The target is the DUF4258 domain-containing protein from Thermofilum adornatum.

Target sequence: MIKKKLVFTKHAREAIVKRELDAESILNAILAPDELFWDRRSGCMVAIKKDDLALIVVYEVTNEKFRVVTAFKSSKLVKLIRSKLSKGFWVKIQ

Starting antibody Fv, numbered sequentially along each chain: VH: EVQLVESGGGLVQPGGSLRLSCAASGYAFDILSLHWVRQAPGKGLEWVGYNSPALEYINYNEKFKGRFTISSDKSKNTAYLQMNSLRAEDTAVYYCSRAYSGNALGYWGQGTLVTVSS VL: DIQMTQSPSSLSASVGDRVTITCRASQAINNRLAWYQQKPGKAPKLLIYSASKLHTGVPSRFSGSGSGTDFTLTISSLQPEDFATYYCQEFSKNRLTFGQGTKVEIK

Structure prediction before any mutation:
Amino acid sequence: MIKKKLVFTKHAREAIVKRELDAESILNAILAPDELFWDRRSGCMVAIKKDDLALIVVYEVTNEKFRVVTAFKSSKLVKLIRSKLSKGFWVKIQ
Amino acid sequence: EVQLVESGGGLVQPGGSLRLSCAASGYAFDILSLHWVRQAPGKGLEWVGYNSPALEYINYNEKFKGRFTISSDKSKNTAYLQMNSLRAEDTAVYYCSRAYSGNALGYWGQGTLVTVSS
Amino acid sequence: DIQMTQSPSSLSASVGDRVTITCRASQAINNRLAWYQQKPGKAPKLLIYSASKLHTGVPSRFSGSGSGTDFTLTISSLQPEDFATYYCQEFSKNRLTFGQGTKVEIK
């Protein structure tokens, strides 16, 4: 049971369709991430679900909703995480 | 538990119209995608189209564009397939199915039969 | 548009046999490939998603493999309840395509 609503910005909806991603995988990444970070610069959460390509979901959290800002896949997950951590941009949550 | 129940099938003359309904329960209808798939007697599966409510996006098999329209009513947790200008070759069992990860179709209704005949 | 071609169109097999069914895409697709089983008068049932992941409740004798354009469904030891028609399915470019089906019959 989802206690918070899942919503998408207009930009997120357009990007997700263009990138051939699906809302089902995005919801799963938010609810059961393999890794979770907080982005100090934007205040967004960053959920990562590992598969053939990593699915990265950037979203905002309030008491009432998850608001997806963008989502994308990456073949260079380790390099991406290392870069963001070394710059102090991301803080590991789990 | 996910339940999908199609209805609205029946006998219709060529050139006629019919609206199918898919009553959905047990999942987040306003988020998860729902597909329409048909199967003519003795034939394989043919995708009609889908609606992703969360992404505000609908797409169709080009074969049906202009004749079939997918819509939904979130207050009733019901998806619709409006079929116009029906032809004999549209005779089929029509299924609705809820998308699973990667738009695999994990949950299916029992189907509703549409027969287009004089 | 992506075309999905299954081989063979039909096959005859005995209980206990290892059965393989192949599906070929007309252009490379990622792991967005699914396999379905359908018995007469019933809705299809999802077996495999993401090319190789077993759907909940599906017996472990079913497995999927492949990438790019060539994908395989394997039944390691055919059971009486496995005589059915099998379909592959891809999703790309926000469109969904089924293969034409493979009928598995008792020898």

All structures and binding changes here are computed predictions, not laboratory measurements.

Heavy-chain Y57 rests against target V17, while heavy-chain Y100 grazes target E24. Are Y to G at position 57 and Y to R at position 100 together expected to enhance or reduce affinity? They are expected to reduce it sharply, so the starting design remains the parent sequence. No reliable pose emerges, leaving no contacts to explain the drop.

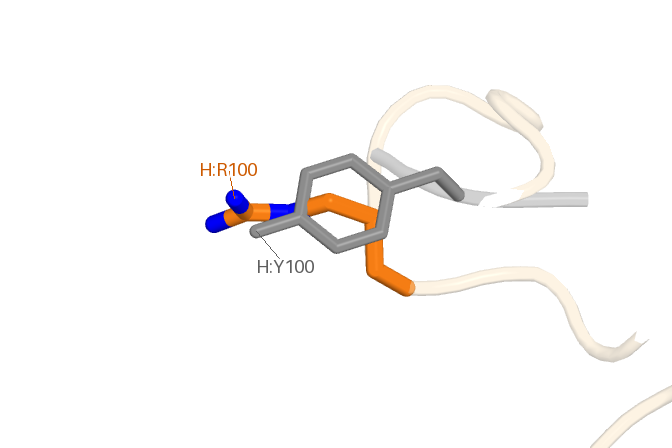
Heavy-chain Y to R at position 100, with the old side chain gray and the new orange; target residues, blue in close-ups, are too distant to appear here. Throughout, dashed lines are the polar contacts of just the one model drawn; the text follows the consensus of the predictions, so the two can differ.

Evaluate heavy-chain Y to L at position 57 and Y to I at position 100, replacing the same neighbours of target V17 and E24: better binder, worse binder, or equivalent? Equivalent, by prediction, and the parent sequence stays. Target V17 loses its contacts with heavy-chain positions 55 and 57 and light-chain N94, while heavy-chain I100 only brushes target D22 and E24. The contacts do not explain why so little changes overall.

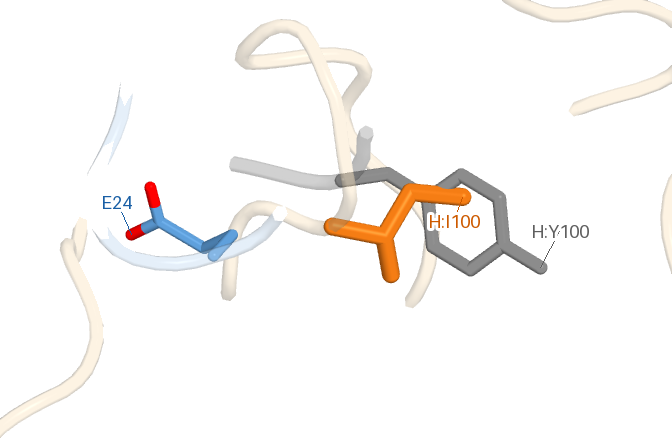
Heavy-chain Y to I at position 100, beside target E24.

Heavy-chain N103 grazes target D22, and light-chain R32 forms a salt bridge with target E20. Does pairing N to F at position 103 with R to K at position 32 favour binding or disfavour it? It is predicted to favour it, and this candidate becomes the parent sequence. Heavy-chain F103 lies against target loop residues E20, L21 and D22. Light-chain K32 keeps the salt bridge and adds a hydrogen bond to the target E20 backbone. A better fit to this loop may outweigh contacts lost elsewhere, though neither mutation can be credited alone.

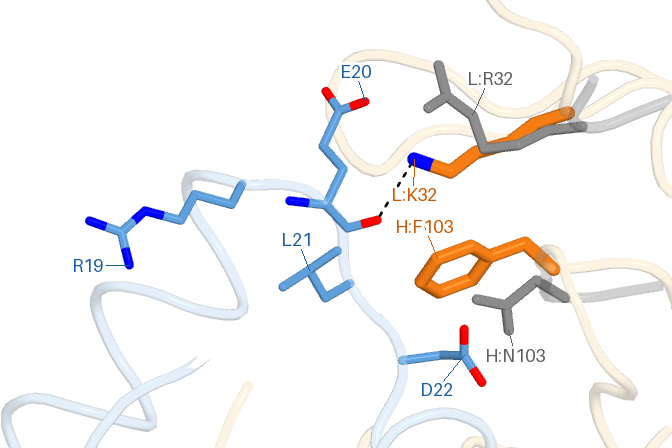
Heavy-chain N to F at position 103 and light-chain R to K at position 32, with target R19 through D22.

Heavy-chain E56 forms a salt bridge with target R13, and light-chain K32 holds target E20. If we introduced E to G at position 56 and K to R at position 32, should we expect the binder to improve? No, expect a steep decline. Glycine leaves target R13 without that partner, and arginine keeps the bridge to target E20 but loses the backbone hydrogen bond. Either loss could contribute.

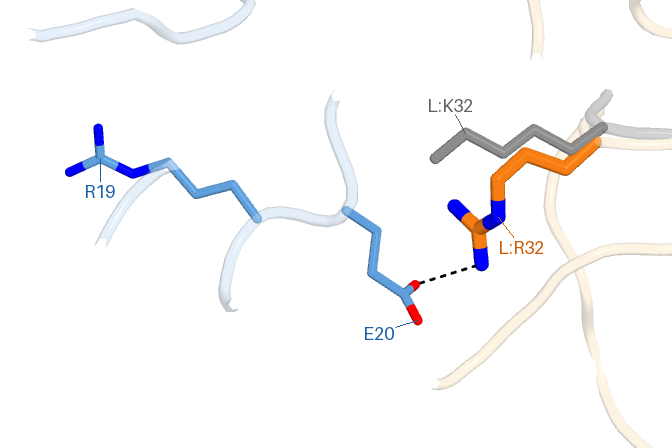
Light-chain K to R at position 32, near target R19 and E20.

Heavy-chain Y57 still meets target V17, and heavy-chain Y100 skims target E24. Should Y to Q at position 57 with Y to S at position 100 enhance or reduce affinity? A reduction is expected. Glutamine still reaches target V17, but light-chain N31, K32 and N94 lose hydrogen bonds to the target, suggesting a shift in how the antibody sits.

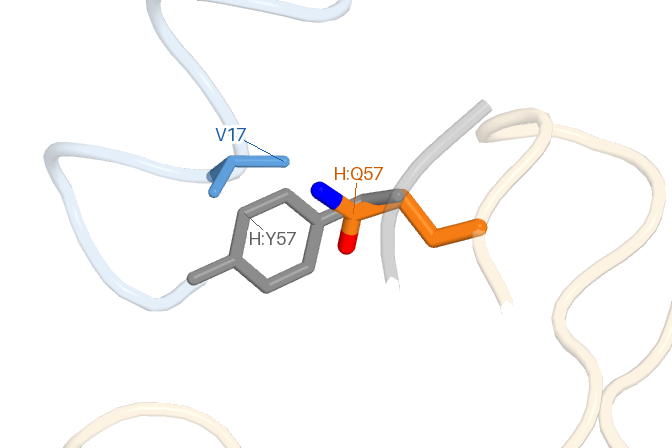
Heavy-chain Y to Q at position 57, beside target V17.

Heavy-chain L55 nestles among target F8, R13, I16 and V17, and light-chain F91 brushes target E20. Evaluate L to M at position 55 with F to L at position 91: better, worse, or equivalent? A worse binder is predicted. Methionine keeps the same neighbours, light-chain L91 makes no lasting contact, and hydrogen bonds to the backbone of target V17 and E20 disappear. The more flexible methionine may anchor less well, although its effect is not isolated.

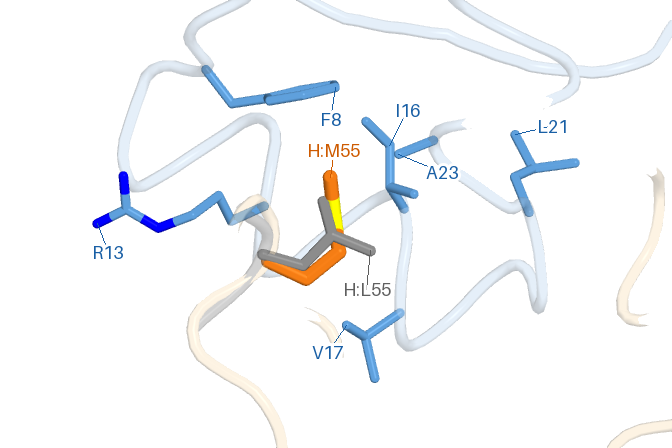
Heavy-chain L to M at position 55, among target F8, R13, I16 and V17.

Heavy-chain L55 occupies that same patch, while light-chain N94 hydrogen-bonds to the backbone of target V17. Does L to F at position 55 with N to K at position 94 favour binding or disfavour it? The prediction strongly disfavours it. Phenylalanine trades contact with target R13 for A23, and lysine touches target V17 without the hydrogen bond. The ring may be too bulky, and the missing bond may add to the cost.

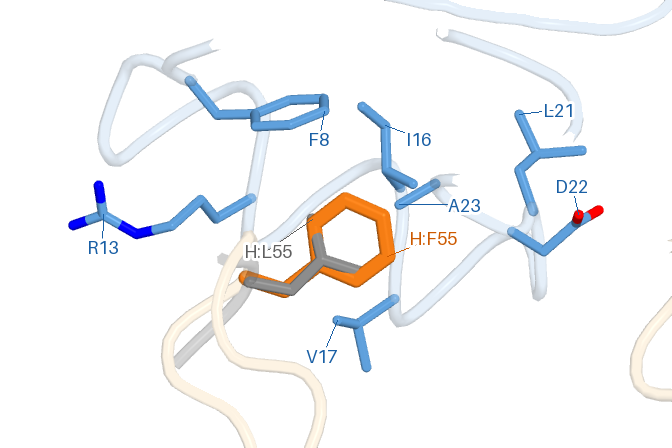
Heavy-chain L to F at position 55, with target F8, R13, I16, V17 and A23.

Heavy-chain I31 contacts target L6 and L27, and heavy-chain Y57 contacts target V17. If we introduced I to V at position 31 and Y to L at position 57, should we expect improvement? No, expect a decline. Valine no longer reaches target L27, leucine hardly meets target V17, and several light-chain hydrogen bonds go. The smaller side chains may cover this nonpolar surface less well, though an earlier candidate tolerates the same leucine.

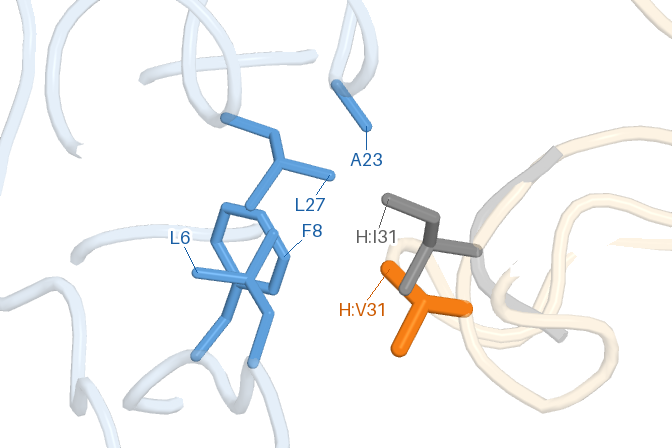
Heavy-chain I to V at position 31, with target L6, F8, A23 and L27.

Is heavy-chain L to I at position 55, where leucine touches target F8, R13, I16 and V17, expected to enhance or reduce affinity? It is expected to reduce it. Isoleucine loses target V17 and keeps the rest. Because the two side chains match in size and differ in branching, this lone mutation suggests that the site selects for shape as well as hydrophobicity.

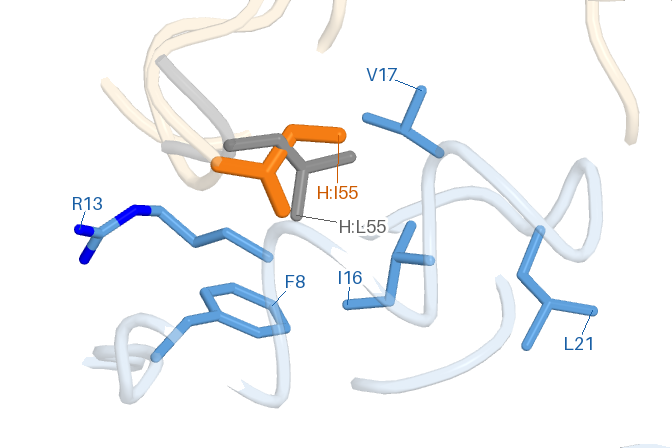
Heavy-chain L to I at position 55, among target F8, R13, I16 and V17.

Heavy-chain F103 lies along target E20, L21 and D22. Evaluate F to V at position 103: better, worse, or equivalent? Predicted binding is equivalent, and the parent sequence keeps phenylalanine. Valine makes no persistent target contact, so the ring's packing appears dispensable. That hints that light-chain K32 matters more in the earlier paired gain.

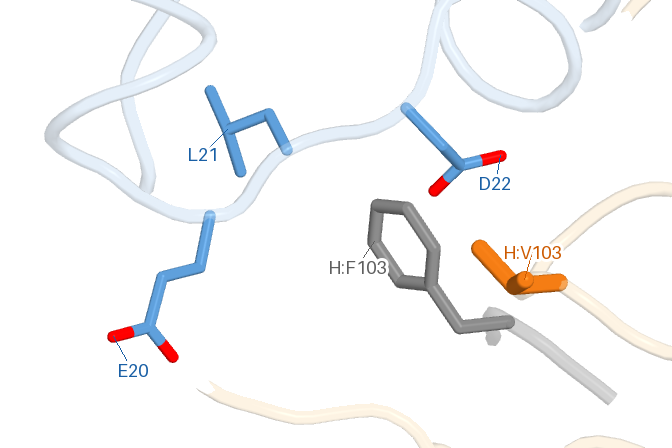
Heavy-chain F to V at position 103, beside target E20, L21 and D22.

Does heavy-chain Y to R at position 57, replacing the ring against target V17, favour binding or disfavour it? It is predicted to disfavour it strongly. Arginine still touches target V17, but light-chain N94 loses its hydrogen bond there. A positive charge may be poorly suited to a nonpolar spot one helical turn from target R13.

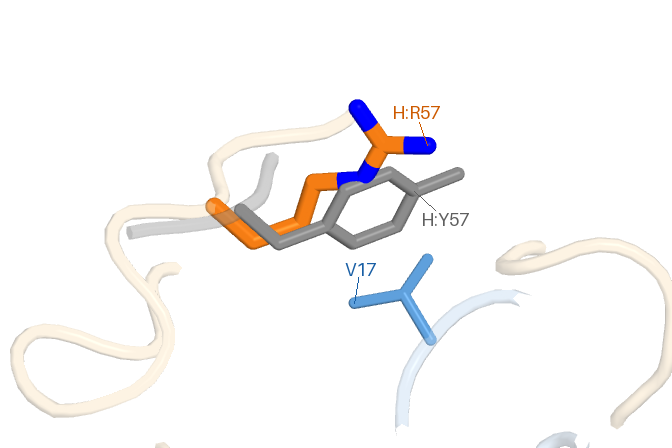
Heavy-chain Y to R at position 57, beside target V17.

Heavy-chain R98 has no consistent target contact in the parent sequence. If we introduced R to K at position 98, should we expect improvement? No, expect no meaningful change, and arginine stays. Lysine also finds no stable partner, though heavy-chain S33 regains a hydrogen bond to target E24. Preserving the charge probably makes this a mild substitution.

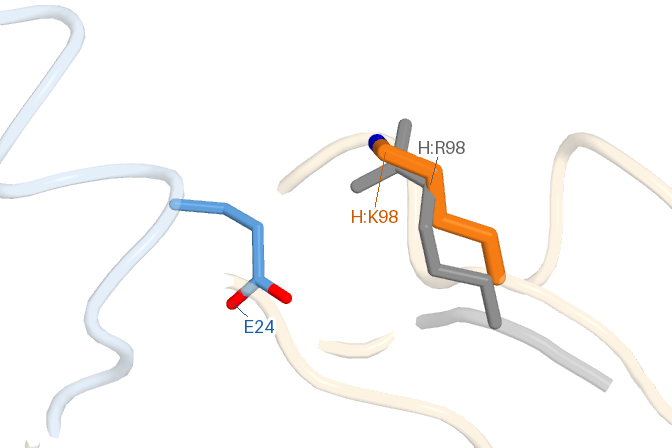
Heavy-chain R to K at position 98, near target E24.

Heavy-chain D30 makes no lasting target contact, and heavy-chain S101 grazes target S25. Should D to E at position 30 with S to G at position 101 enhance or reduce affinity? Enhancement is expected, and both mutations enter the parent sequence. Heavy-chain E30 remains unengaged, while the heavy-chain G101 backbone hydrogen-bonds to target E24. Glycine may let the loop turn toward that acid, although a contribution from the other mutation cannot be excluded.

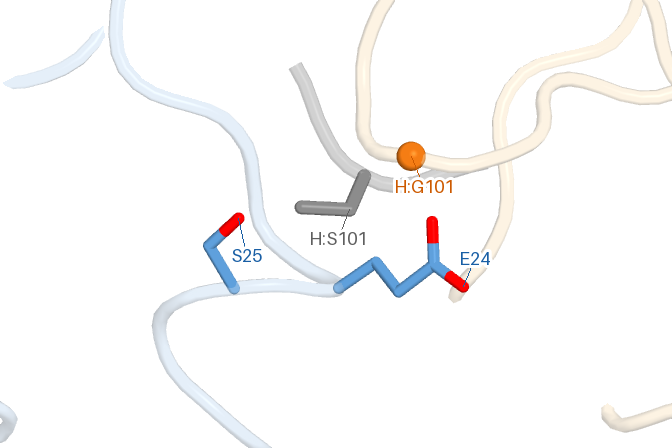
Heavy-chain S to G at position 101, with target E24 and S25.

Heavy-chain L55 sits between target F8 and the helix carrying target V17, and heavy-chain G101 bonds to target E24. Evaluate L to E at position 55 with G to S at position 101: better, worse, or equivalent? A far worse binder is predicted. The candidate has no dependable pose, so its contacts are unknown. Placing a charge in a largely nonpolar site is a plausible cause, perhaps compounded by losing glycine.

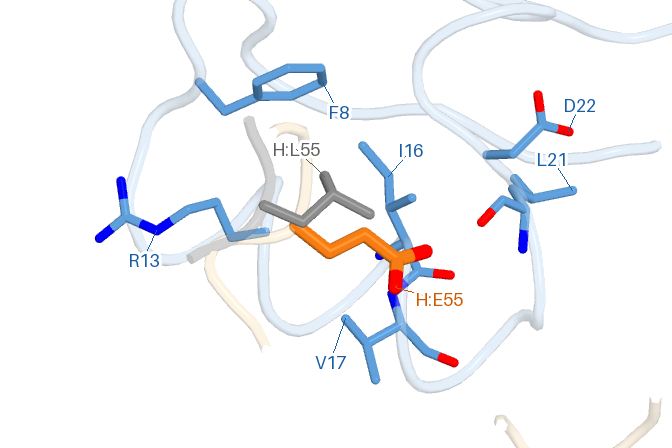
Heavy-chain L to E at position 55, laid onto the parent sequence's pose among target F8, R13, I16 and V17.

Heavy-chain Y57 leans on target V17, and light-chain K32 bonds to the target E20 backbone. Does Y to L at position 57 with K to S at position 32 favour binding or disfavour it? Modelled binding is heavily disfavoured. Leucine still meets target V17, but serine has no stable contact and light-chain N94 loses its hydrogen bond. Serine is probably too short to replace lysine, though the mutations may share the cost.

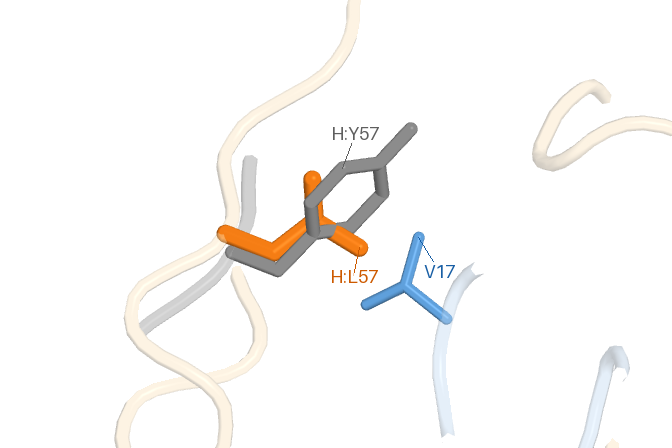
Heavy-chain Y to L at position 57, beside target V17.

Heavy-chain A54 touches target F8, and heavy-chain E56 pairs with target R13. If we introduced A to S at position 54 and E to D at position 56, should we expect improvement? No, expect a decline. Serine keeps its contact, while aspartate only skims target R13 and forms no salt bridge. The shorter acid may lack the reach, and a hydroxyl may suit the target's aromatic ring less well.

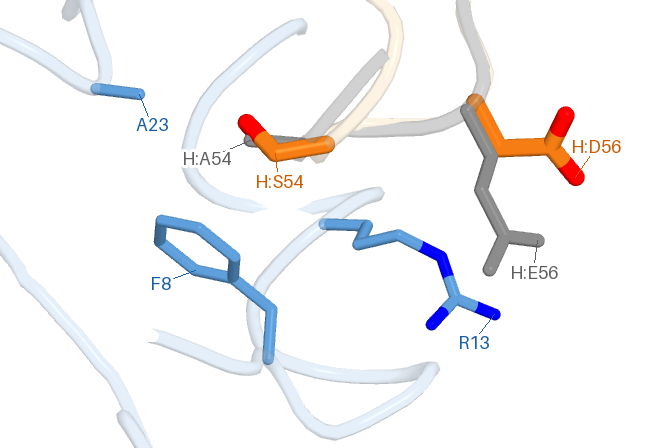
Heavy-chain A to S at position 54 and E to D at position 56, with target F8, R13 and A23.

Heavy-chain A28 has no regular partner on the target. Is A to S at position 28 expected to enhance or reduce affinity? Neither is expected, and the parent sequence is unchanged. Serine finds no partner either, probably because this position lies at the edge of the interface.

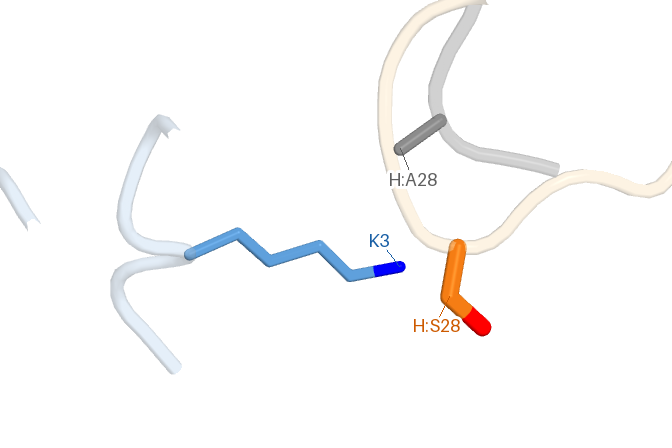
Heavy-chain A to S at position 28, near target K3, with the old binder laid onto the new pose.

Heavy-chain S33 now lacks a stable target contact. Evaluate S to T at position 33: better, worse, or equivalent? A better binder is predicted, and the mutation is kept. Threonine itself only brushes target D22. Heavy-chain I31 exchanges target L6 and A23 for E24, heavy-chain L32 lets go of target E24, and light-chain K53 gains a salt bridge with target D52. The added methyl group may therefore act indirectly, by adjusting how the antibody sits.

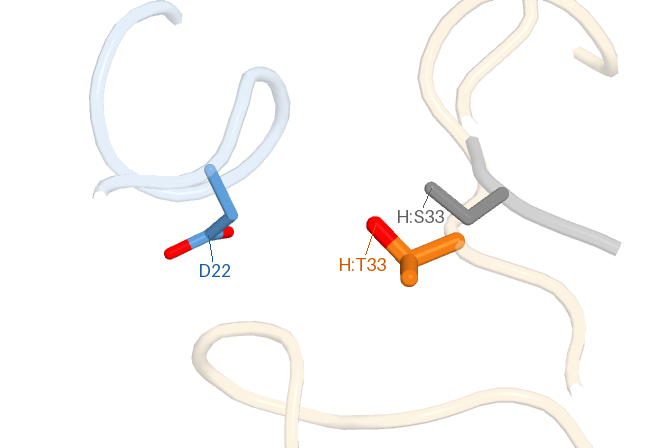
Heavy-chain S to T at position 33, beside target D22.

This candidate is the best overall, with far better predicted binding than the start. It carries heavy-chain D to E at position 30, S to T at position 33, S to G at position 101 and N to F at position 103, plus light-chain R to K at position 32.

Final sequence: VH: EVQLVESGGGLVQPGGSLRLSCAASGYAFEILTLHWVRQAPGKGLEWVGYNSPALEYINYNEKFKGRFTISSDKSKNTAYLQMNSLRAEDTAVYYCSRAYGGFALGYWGQGTLVTVSS VL: DIQMTQSPSSLSASVGDRVTITCRASQAINNKLAWYQQKPGKAPKLLIYSASKLHTGVPSRFSGSGSGTDFTLTISSLQPEDFATYYCQEFSKNRLTFGQGTKVEIK

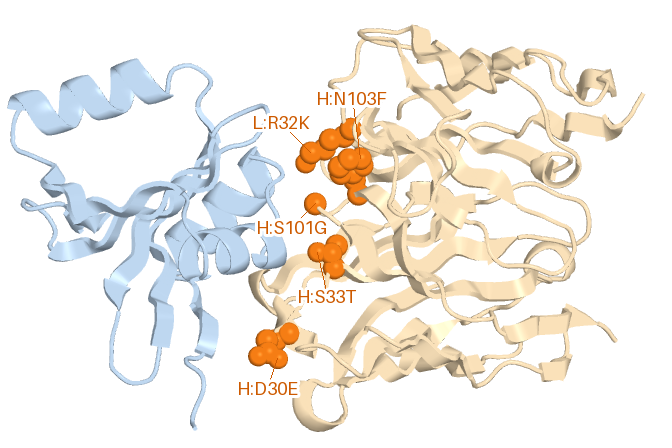
The final complex, with the target pale blue, the binder pale orange and side chains that differ from the start as orange spheres.

Against this target, the predictions favour a nonpolar core: heavy-chain L55 among target F8, R13, I16 and V17, flanked by small heavy-chain A54 and aromatic Y57, with heavy-chain I31 reaching target L27. Around it they favour long, complementary charged side chains. Heavy-chain E56 pairs with target R13, and light-chain K53 with target D51 and D52. In the final model, target E24 takes a salt bridge from heavy-chain R98 and a hydrogen bond from heavy-chain Y27. Light-chain K32 and N94 bond to the backbone of target E20 and V17, respectively. Threonine is favoured at heavy-chain position 33 and, less certainly, glycine at 101, while heavy-chain positions 28 and 103 tolerate the substitutions tried.

The predictions argue most directly against altered branching at heavy-chain position 55 and arginine at heavy-chain position 57. Paired mutations also caution against bulk or charge at heavy-chain position 55, shortening heavy-chain E56 or light-chain K32, and putting lysine in place of light-chain N94.